A minibinder against bacterial dTTP/UTP pyrophosphatase

The target is a bacterial dTTP/UTP pyrophosphatase, an enzyme that hydrolyses nucleoside triphosphates. The site consists mainly of a helix bearing both acidic and nonpolar side chains, together with neighbouring loops.

Target sequence: MLSELLNNKKLILASQSPRRQELLKALEVDFEIRLKPIDESYPPGMQPGAIAEYIAKKKAEAFSDMLQPDEILITGDTLVFKGDIALGKPNDAQEAQEMLQLLSGTSHEVISSICVTTSTQQLVDHDLAKVYFRTFTSEEITHYINTYQPFDKAGAYGIQEWIGHVALQKLEGSYNTVMGLPTQKLYDLLQQLE

Starting binder, 82 residues: MDYKEFRKRLIEILDEYGGYDEENKEYLELFLLFIHFFKSYKNMPPEEIDFEEVKEQVSGLKNENITDELKEELIELLREAQ

Co-folded model of the target and the binder:
């Protein structure tokens, strides 16, 4: 069991995301939250998975000078792509509407990365999910934005919210990856620590 | 340049070339791509921005209605915003 493997270790999640916190808790491990803000910019020309891993490693770099021998740091990032177009967090309701119109009636990709860092090791991975939405009506888009305020979410949506229940037609990959933490891959990486 | 001003200028340019319409997915793709560029490069020194890579990404949008003139004008807006 992972809790036995991590006995005498301090697991640290570097995320304010309530969804990532809930997902990590579901692995039946204790952890604390520790945050260091960083500039999440990345070089041009990278593939989506590499971007997500790069950002997760950049977040970890802010901590790795200070990690104690018993500390295990988890960082990650989540990106939404429609083809080659990256969709970040919308600035306002109008941008959120535009993002949801782009995603309406078609498929897109969600990439979530994880990076596990100790004083002596760093392991990194990512996972990709493909999400298929039916066509939204204008009224549905307006309702979702006004009610759920998705301004803190890449692509302007949270799959676990009302919009997922009424519009998700098909998912290829892990639901948890769309939520923002690829828990199965994280579980594997934690078991690989020496 | 702030987000609100960039957005306004971007829409004005798109209107010159046939009109911005959030229900027209082709123009919406171009619009959101340039919003992404603006957000990505806002805090980056201009000399570190690879505008040849920007041109390559824009060239990847295959649409006969997206002329070279439109692409050039949008890239110039992005330069101005820095």
């Amino acid at each position: 069991m992972l809790s036995e493997l991590l006995n005498n270790k301090k697991l640290i999640l570097a995320s304010q995301s309530p969804r990532r916190q809930e997902l990590l808790k579901a692995l039946e491990v204790d952890f604390e939250i520790r945050l260091k803000p960083i500039d999440e910019s990345y070089p041009p020309g990278m593939q989506p998975g590499a971007i997500a891993e790069y950002i997760a490693k950049k977040k970890a770099e802010a901590f790795s000078d200070m990690l104690q021998p018993d500390e295990i740091l988890i960082t990650g990032d989540t990106l939404v792509f429609k083809g080659d177009i990256a969709l970040g967090k919308p600035n306002d309701a109008q941008e959120a509407q535009e993002m949801l119109q782009l995603l309406s009636g078609t498929s897109h990709e969600v990439i979530s990365s994880i990076c596990v860092t100790t004083s002596t090791q760093q392991l990194v991975d990512h996972d990709l999910a493909k999400v298929y939405f039916r066509t939204f009506t204008s009224e549905e888009i307006t309702h979702y934005i006004n009610t759920y305020q998705p301004f803190d979410k890449a692509g302007a949506y949270g799959i676990q919210e009302w919009i997922g229940h009424v519009a998700l037609q098909k998912l290829e990959g892990s639901y948890n990856t769309v939520m923002g933490l690829p828990t199965q891959k994280l579980y594997d990486l934690l078991q690989q620590l020496e | 340049m702030d987000y609100k001003e960039f957005r306004k200028r971007l829409i004005e340019i798109l209107d010159e070339y046939g009109g911005y319409d959030e229900e027209n997915k082709e123009y919406l793709e171009l619009f959101l791509l340039f919003i992404h560029f603006f957000k990505s490069y806002k805090n980056m020194p201009p000399e570190e921005i690879d505008f040849e890579e920007v041109k390559e990404q824009v060239s990847g949008l295959k649409n006969e209605n997206i002329t070279d003139e439109l692409k050039e004008e949008l890239i110039e807006l992005l330069r101005e915003a820095q």

Every verdict on binding here comes from assessing a predicted structure, so neither structures nor outcomes are measured.

The binder's second helix initially lies across target E95, E98 and L102 and reaches the loops carrying target I85 and Y42, with the first and third helices on its flanks. Target residues are always labelled as such, and all others belong to the binder. Each round makes substitutions in the parent, the best design so far, and is judged against it.

Round 1 introduces D15S and F31L, and the modelled interface improves. Position 15 has no consistent contact in either form, while L31 rests against target E98 as the phenylalanine did. Elsewhere, K25 gains a hydrogen bond to the backbone of target L102. The smaller leucine may let the helix settle differently, but the effects of the two substitutions cannot be separated. Both are carried forward.

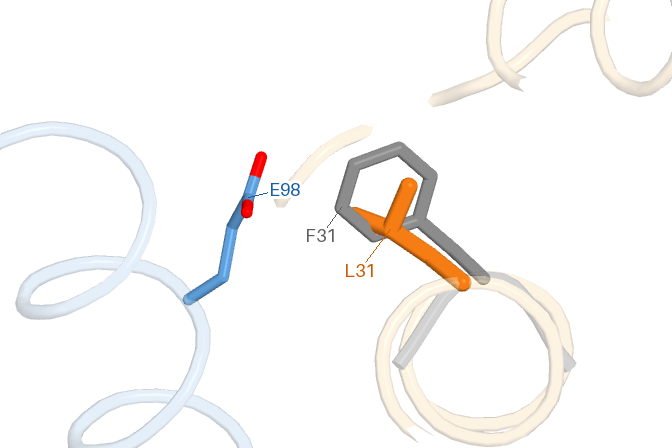
F31L beside target E98, with the old side chain in gray, the new one in orange and the target in blue. Dashes in these pictures mark polar contacts in a single prediction; the discussion ignores those that don't recur across predictions.

Round 2 combines L28V, L32N and I35M, and the modelled interface deteriorates sharply. In the parent, L28 lies against target E98 and Q101, I35 meets target E95, and L32 nestles among target L87, E98, M99 and L102. The variant cannot be placed reliably, so its contacts are unknown. A polar amide in the largely nonpolar surroundings of L32 is one plausible cause.

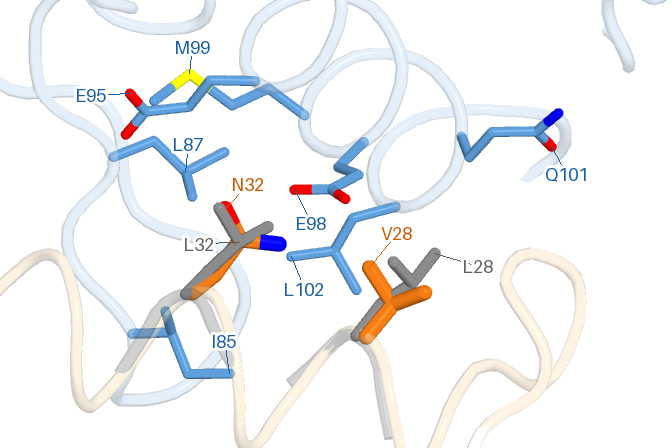
L32N and L28V with target L87, E98, M99, Q101 and L102.

With R7F and L28A in round 3, the modelled interface again deteriorates greatly. The parent's R7 touches target Q94 and forms a salt bridge with target E98. Phenylalanine cannot supply that charge, and alanine lacks leucine's reach. Either change could matter, and the variant yields no dependable binding geometry to inspect.

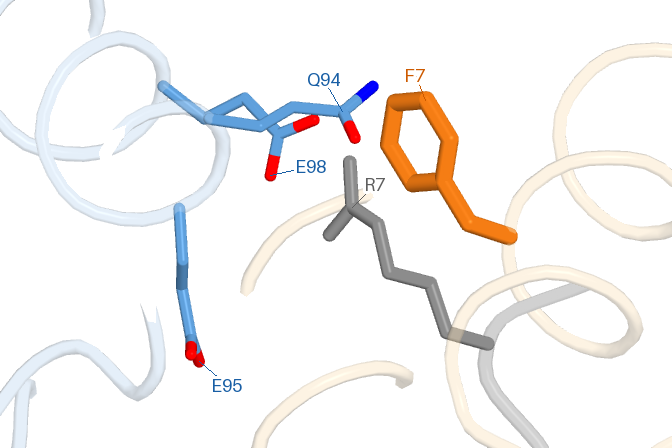
R7F with target Q94, E95 and E98.

In round 4, L28Y and Q57T cause the modelled interface to deteriorate. Y28 keeps the leucine's contacts and adds target L102, but K25 stops packing against that residue. Position 57 trades a glancing approach to target P44 and G45 for one to target D84. The bulky ring may simply displace a neighbour, so an added contact need not be a gain.

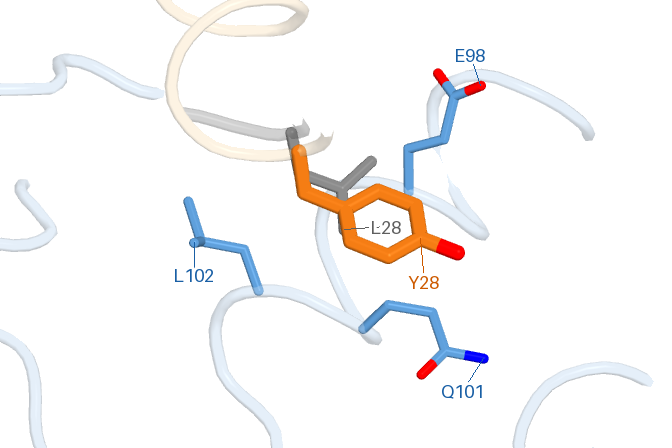
L28Y with target E98, Q101 and L102.

Round 5 pairs Y3F with L32V, and the modelled interface deteriorates steeply. Without its hydroxyl, residue 3 still meets target N91 but loses its hydrogen bond and packing with target E95. V32 keeps target L87 and L102 and picks up target I85, yet no longer reaches target E98 or M99. R7 also leaves target Q94, and K25 loses its bond to the backbone of target L102. Substitutions that look conservative can thus remove the very atoms that make contact.

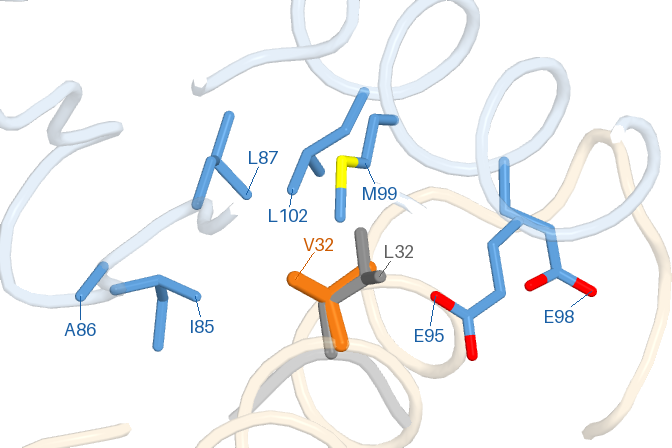
L32V with target I85, L87, E98, M99 and L102.

L33K and E53K follow in round 6, where the modelled interface deteriorates. K33 stays against target I85 and adds a salt bridge to target D84, while K53 retains target P44 but loses target G45. M44 gains target S41, but K25 and L28 give up packing with target L102 and Q101, respectively. The new charge pair apparently does not repay the losses.

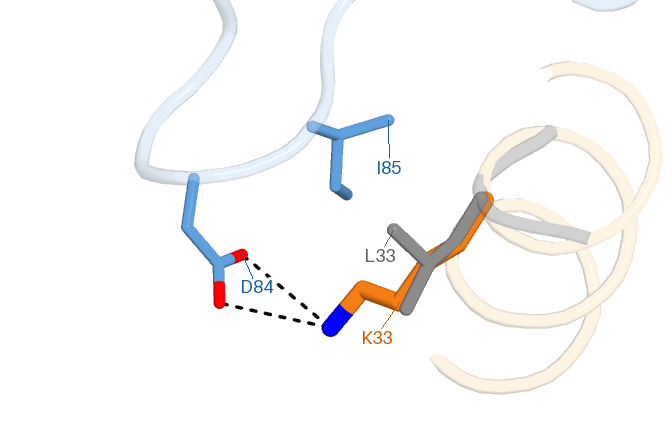
L33K with target D84 and I85.

Round 7 brings H36Y and S40F, and a large deterioration of the modelled interface. Like the histidine, Y36 hydrogen-bonds to target Y42 and lies against target Y42 and A86. F40 presses on target Y42, which the serine only grazed. K25 loses its bond to the backbone of target L102, but the contacts hardly explain so large an effect. Two bigger rings a helical turn apart may crowd the site.

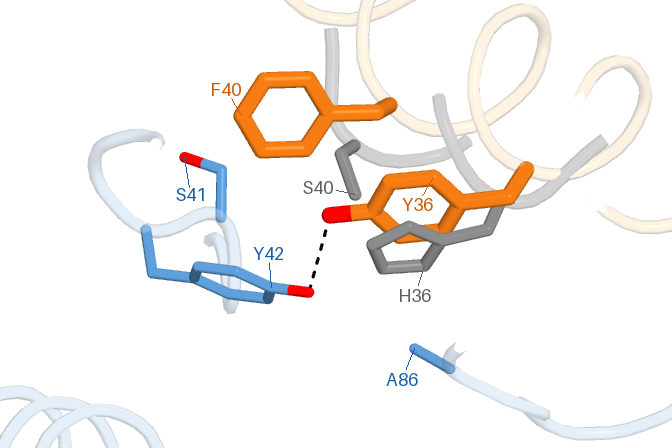
H36Y and S40F with target S41, Y42 and A86.

Under L28D and L32K in round 8, the modelled interface deteriorates severely. No trustworthy arrangement of the complex emerges. In the parent's geometry, the aspartate would face the like charge of target E98, and the lysine would carry a charge in among target L87, M99 and L102. Both seem poor replacements for leucine packing.

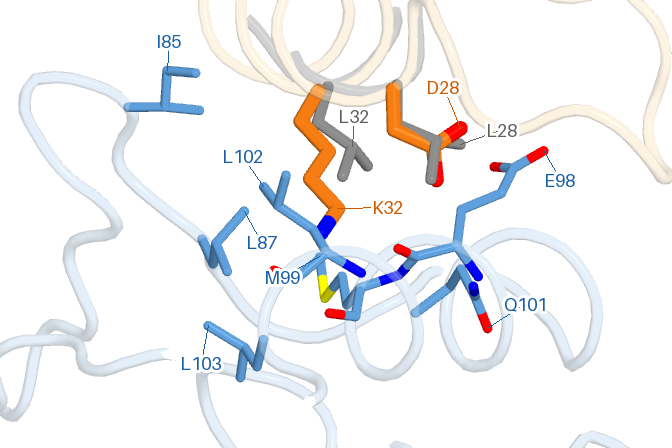
L32K and L28D, overlaid on the parent's pose, with target L87, E98, M99, Q101 and L102.

Round 9 makes K25H, K39A and L61I, and the modelled interface deteriorates. H25 still touches target L102 but lacks the lysine's hydrogen bonds to the backbone of target L102 and S104. A39 forfeits a salt bridge to target E95 and hydrogen bonds to target N91 and the backbone of target K89. I61 loses the leucine's contact with target I85. Long, flexible lysines seem suited to reaching these polar groups, although any of the losses could contribute.

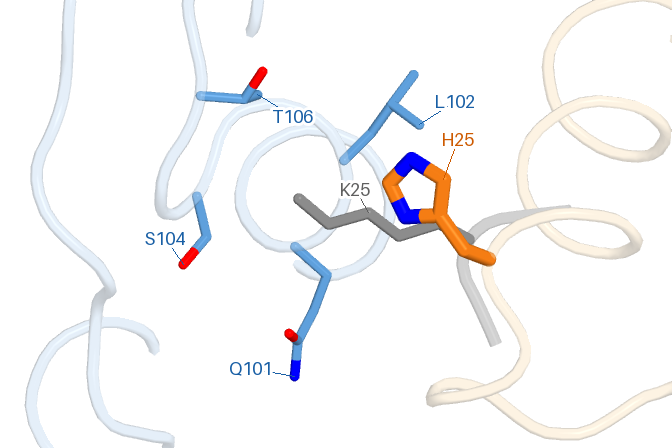
K25H with target Q101, L102, S104 and T106.

In round 10, E23D and F51Y leave the modelled interface essentially unchanged. E23 skims target Q101 and S138, D23 skims only the former, and neither ring at position 51 makes lasting contact. The round 1 design remains the parent.

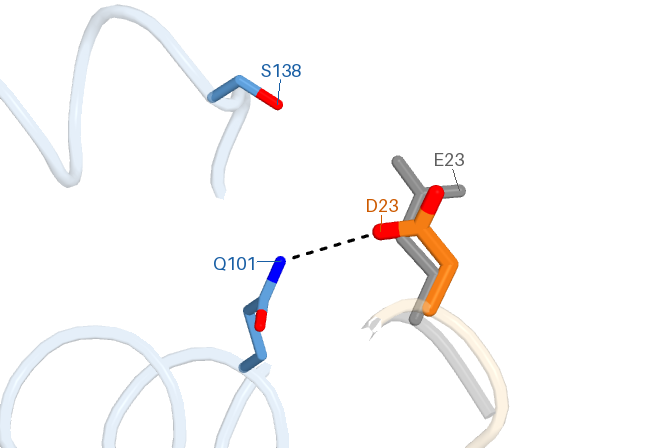
E23D with target Q101 and S138.

Round 11 tries R7M and H36M, with which the modelled interface deteriorates. M7 only brushes target E95 and E98, losing the arginine's salt bridge and its contact with target Q94. M36 lies against target I85 and A86 but no longer touches or hydrogen-bonds to target Y42. Methionine's flexible bulk appears not to make up for the lost polar interactions.

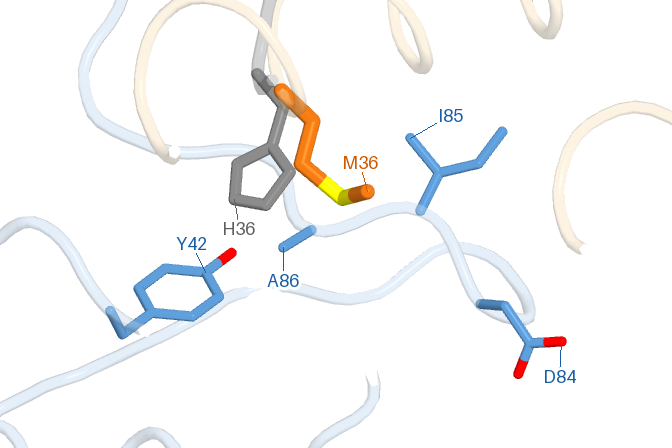
H36M with target Y42, D84, I85 and A86.

Round 12 joins E23M, S40N and Y41F, and the modelled interface improves. Where serine made only faint contact, N40 fits against target S41 and Y42 and hydrogen-bonds to the latter's backbone. M44 also comes to rest on target S41. F41 keeps the tyrosine's contact with target P44, and M23 remains at the fringe of target Q101. An amide long enough to reach the loop backbone is the likeliest explanation, though it is not tested alone. All three substitutions pass into the new parent.

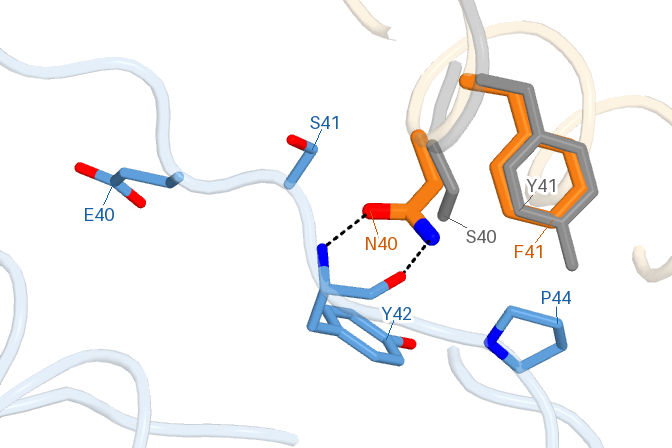
S40N and Y41F with target E40, S41, Y42 and P44.

After Y3F, E29R and F41L in round 13, the modelled interface deteriorates. F3 again loses target E95, L41 falls short of target P44, and R29 touches target I85 as the glutamate did. L28 and L61 also slip from target L102 and I85, respectively. Both variants containing Y3F fare poorly, which suggests a role for the hydroxyl without isolating it.

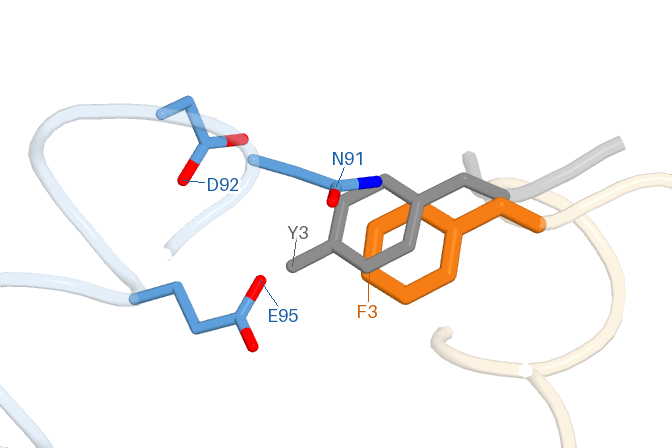
Y3F with target N91, D92 and E95.

Round 14 tests E48K and F51Y, and the modelled interface holds about level. K48 grazes target P44, where the glutamate had no regular partner, and position 51 again stays out of contact. The parent is retained.

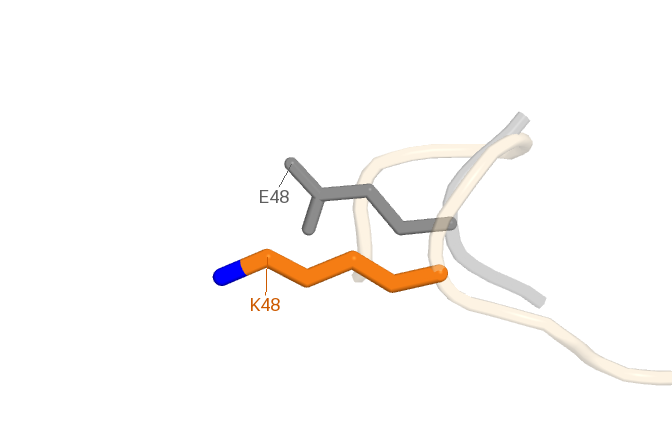
E48K, with no target residue near enough to be drawn.

With L28V, Q57S and L61A in round 15, the modelled interface deteriorates. V28 keeps target E98 but loses target Q101 and L102, S57 no longer skims target P44 and G45, and A61 leaves target I85. E29 gains target L102, while K25, L33 and E53 lose packing with target L102, I85 and G45, respectively. Shortening several side chains together seems to loosen the whole face.

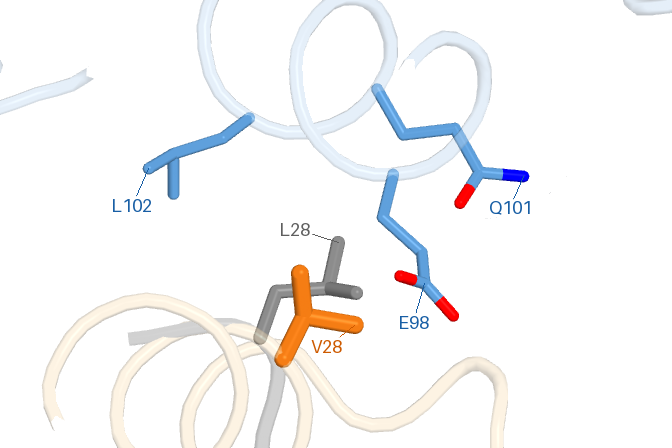
L28V with target E98, Q101 and L102.

Round 16 introduces I35L, K62G and L74I, leaving the modelled interface much the same. L35 sits more fully against target E95 than the isoleucine did, while L28 loses target L102, perhaps an even trade. Positions 62 and 74 have no stable contact before or after. None of these substitutions is kept.

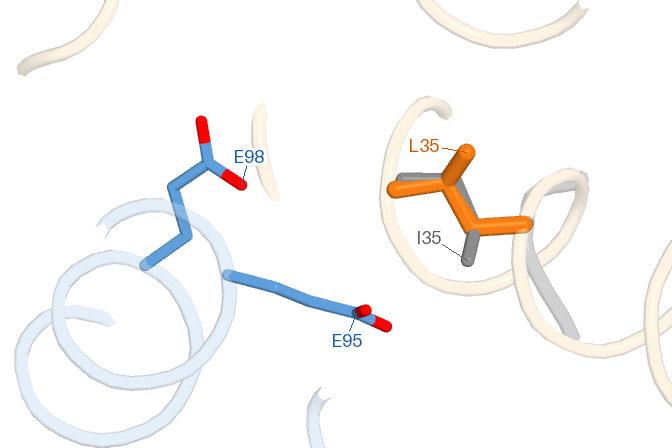
I35L with target E95 and E98.

The best design overall is that of round 12, carrying D15S, E23M, F31L, S40N and Y41F. Its modelled interface improves on the starting one and is predicted with confidence.

Final binder: MDYKEFRKRLIEILSEYGGYDEMNKEYLELLLLFIHFFKNFKNMPPEEIDFEEVKEQVSGLKNENITDELKEELIELLREAQ

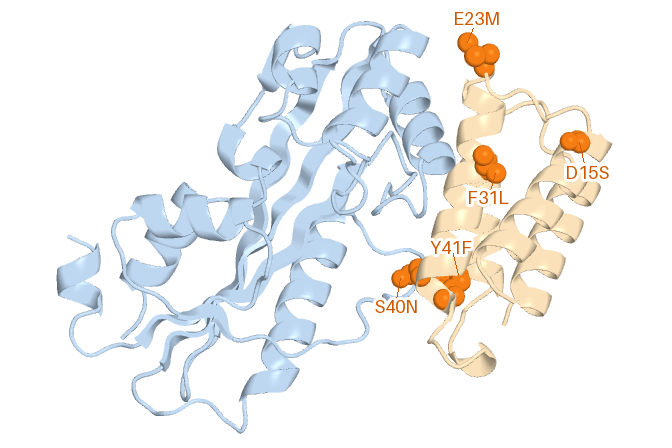
The whole final complex, with the target in pale blue, the binder in pale orange and the side chains that differ from the start as orange spheres.

Against this target, the predictions favor a nonpolar centre of moderate bulk: L32 among target L87, M99 and L102, with L28 and L31 alongside at target E98. Around it they favor specific polar partners. R7 and K39 offer positive charge to target E98 and E95, Y3 offers a hydroxyl to target E95, K25 reaches the backbone of target S104, and H36 and N40 hydrogen-bond with target Y42. At the edges, an aromatic ring at position 41 covers target P44, and L33 and L61 cover target I85.

Because every round changes several residues, these preferences remain inferences. The predictions disfavor variants that shorten the leucines at 28 and 32 or make them polar or charged, put a large ring at 28 or at both 36 and 40, or strip away the surrounding salt bridges and hydrogen bonds. Positions with little or no contact, such as 23, 48, 51, 62 and 74, appear to tolerate the substitutions tried.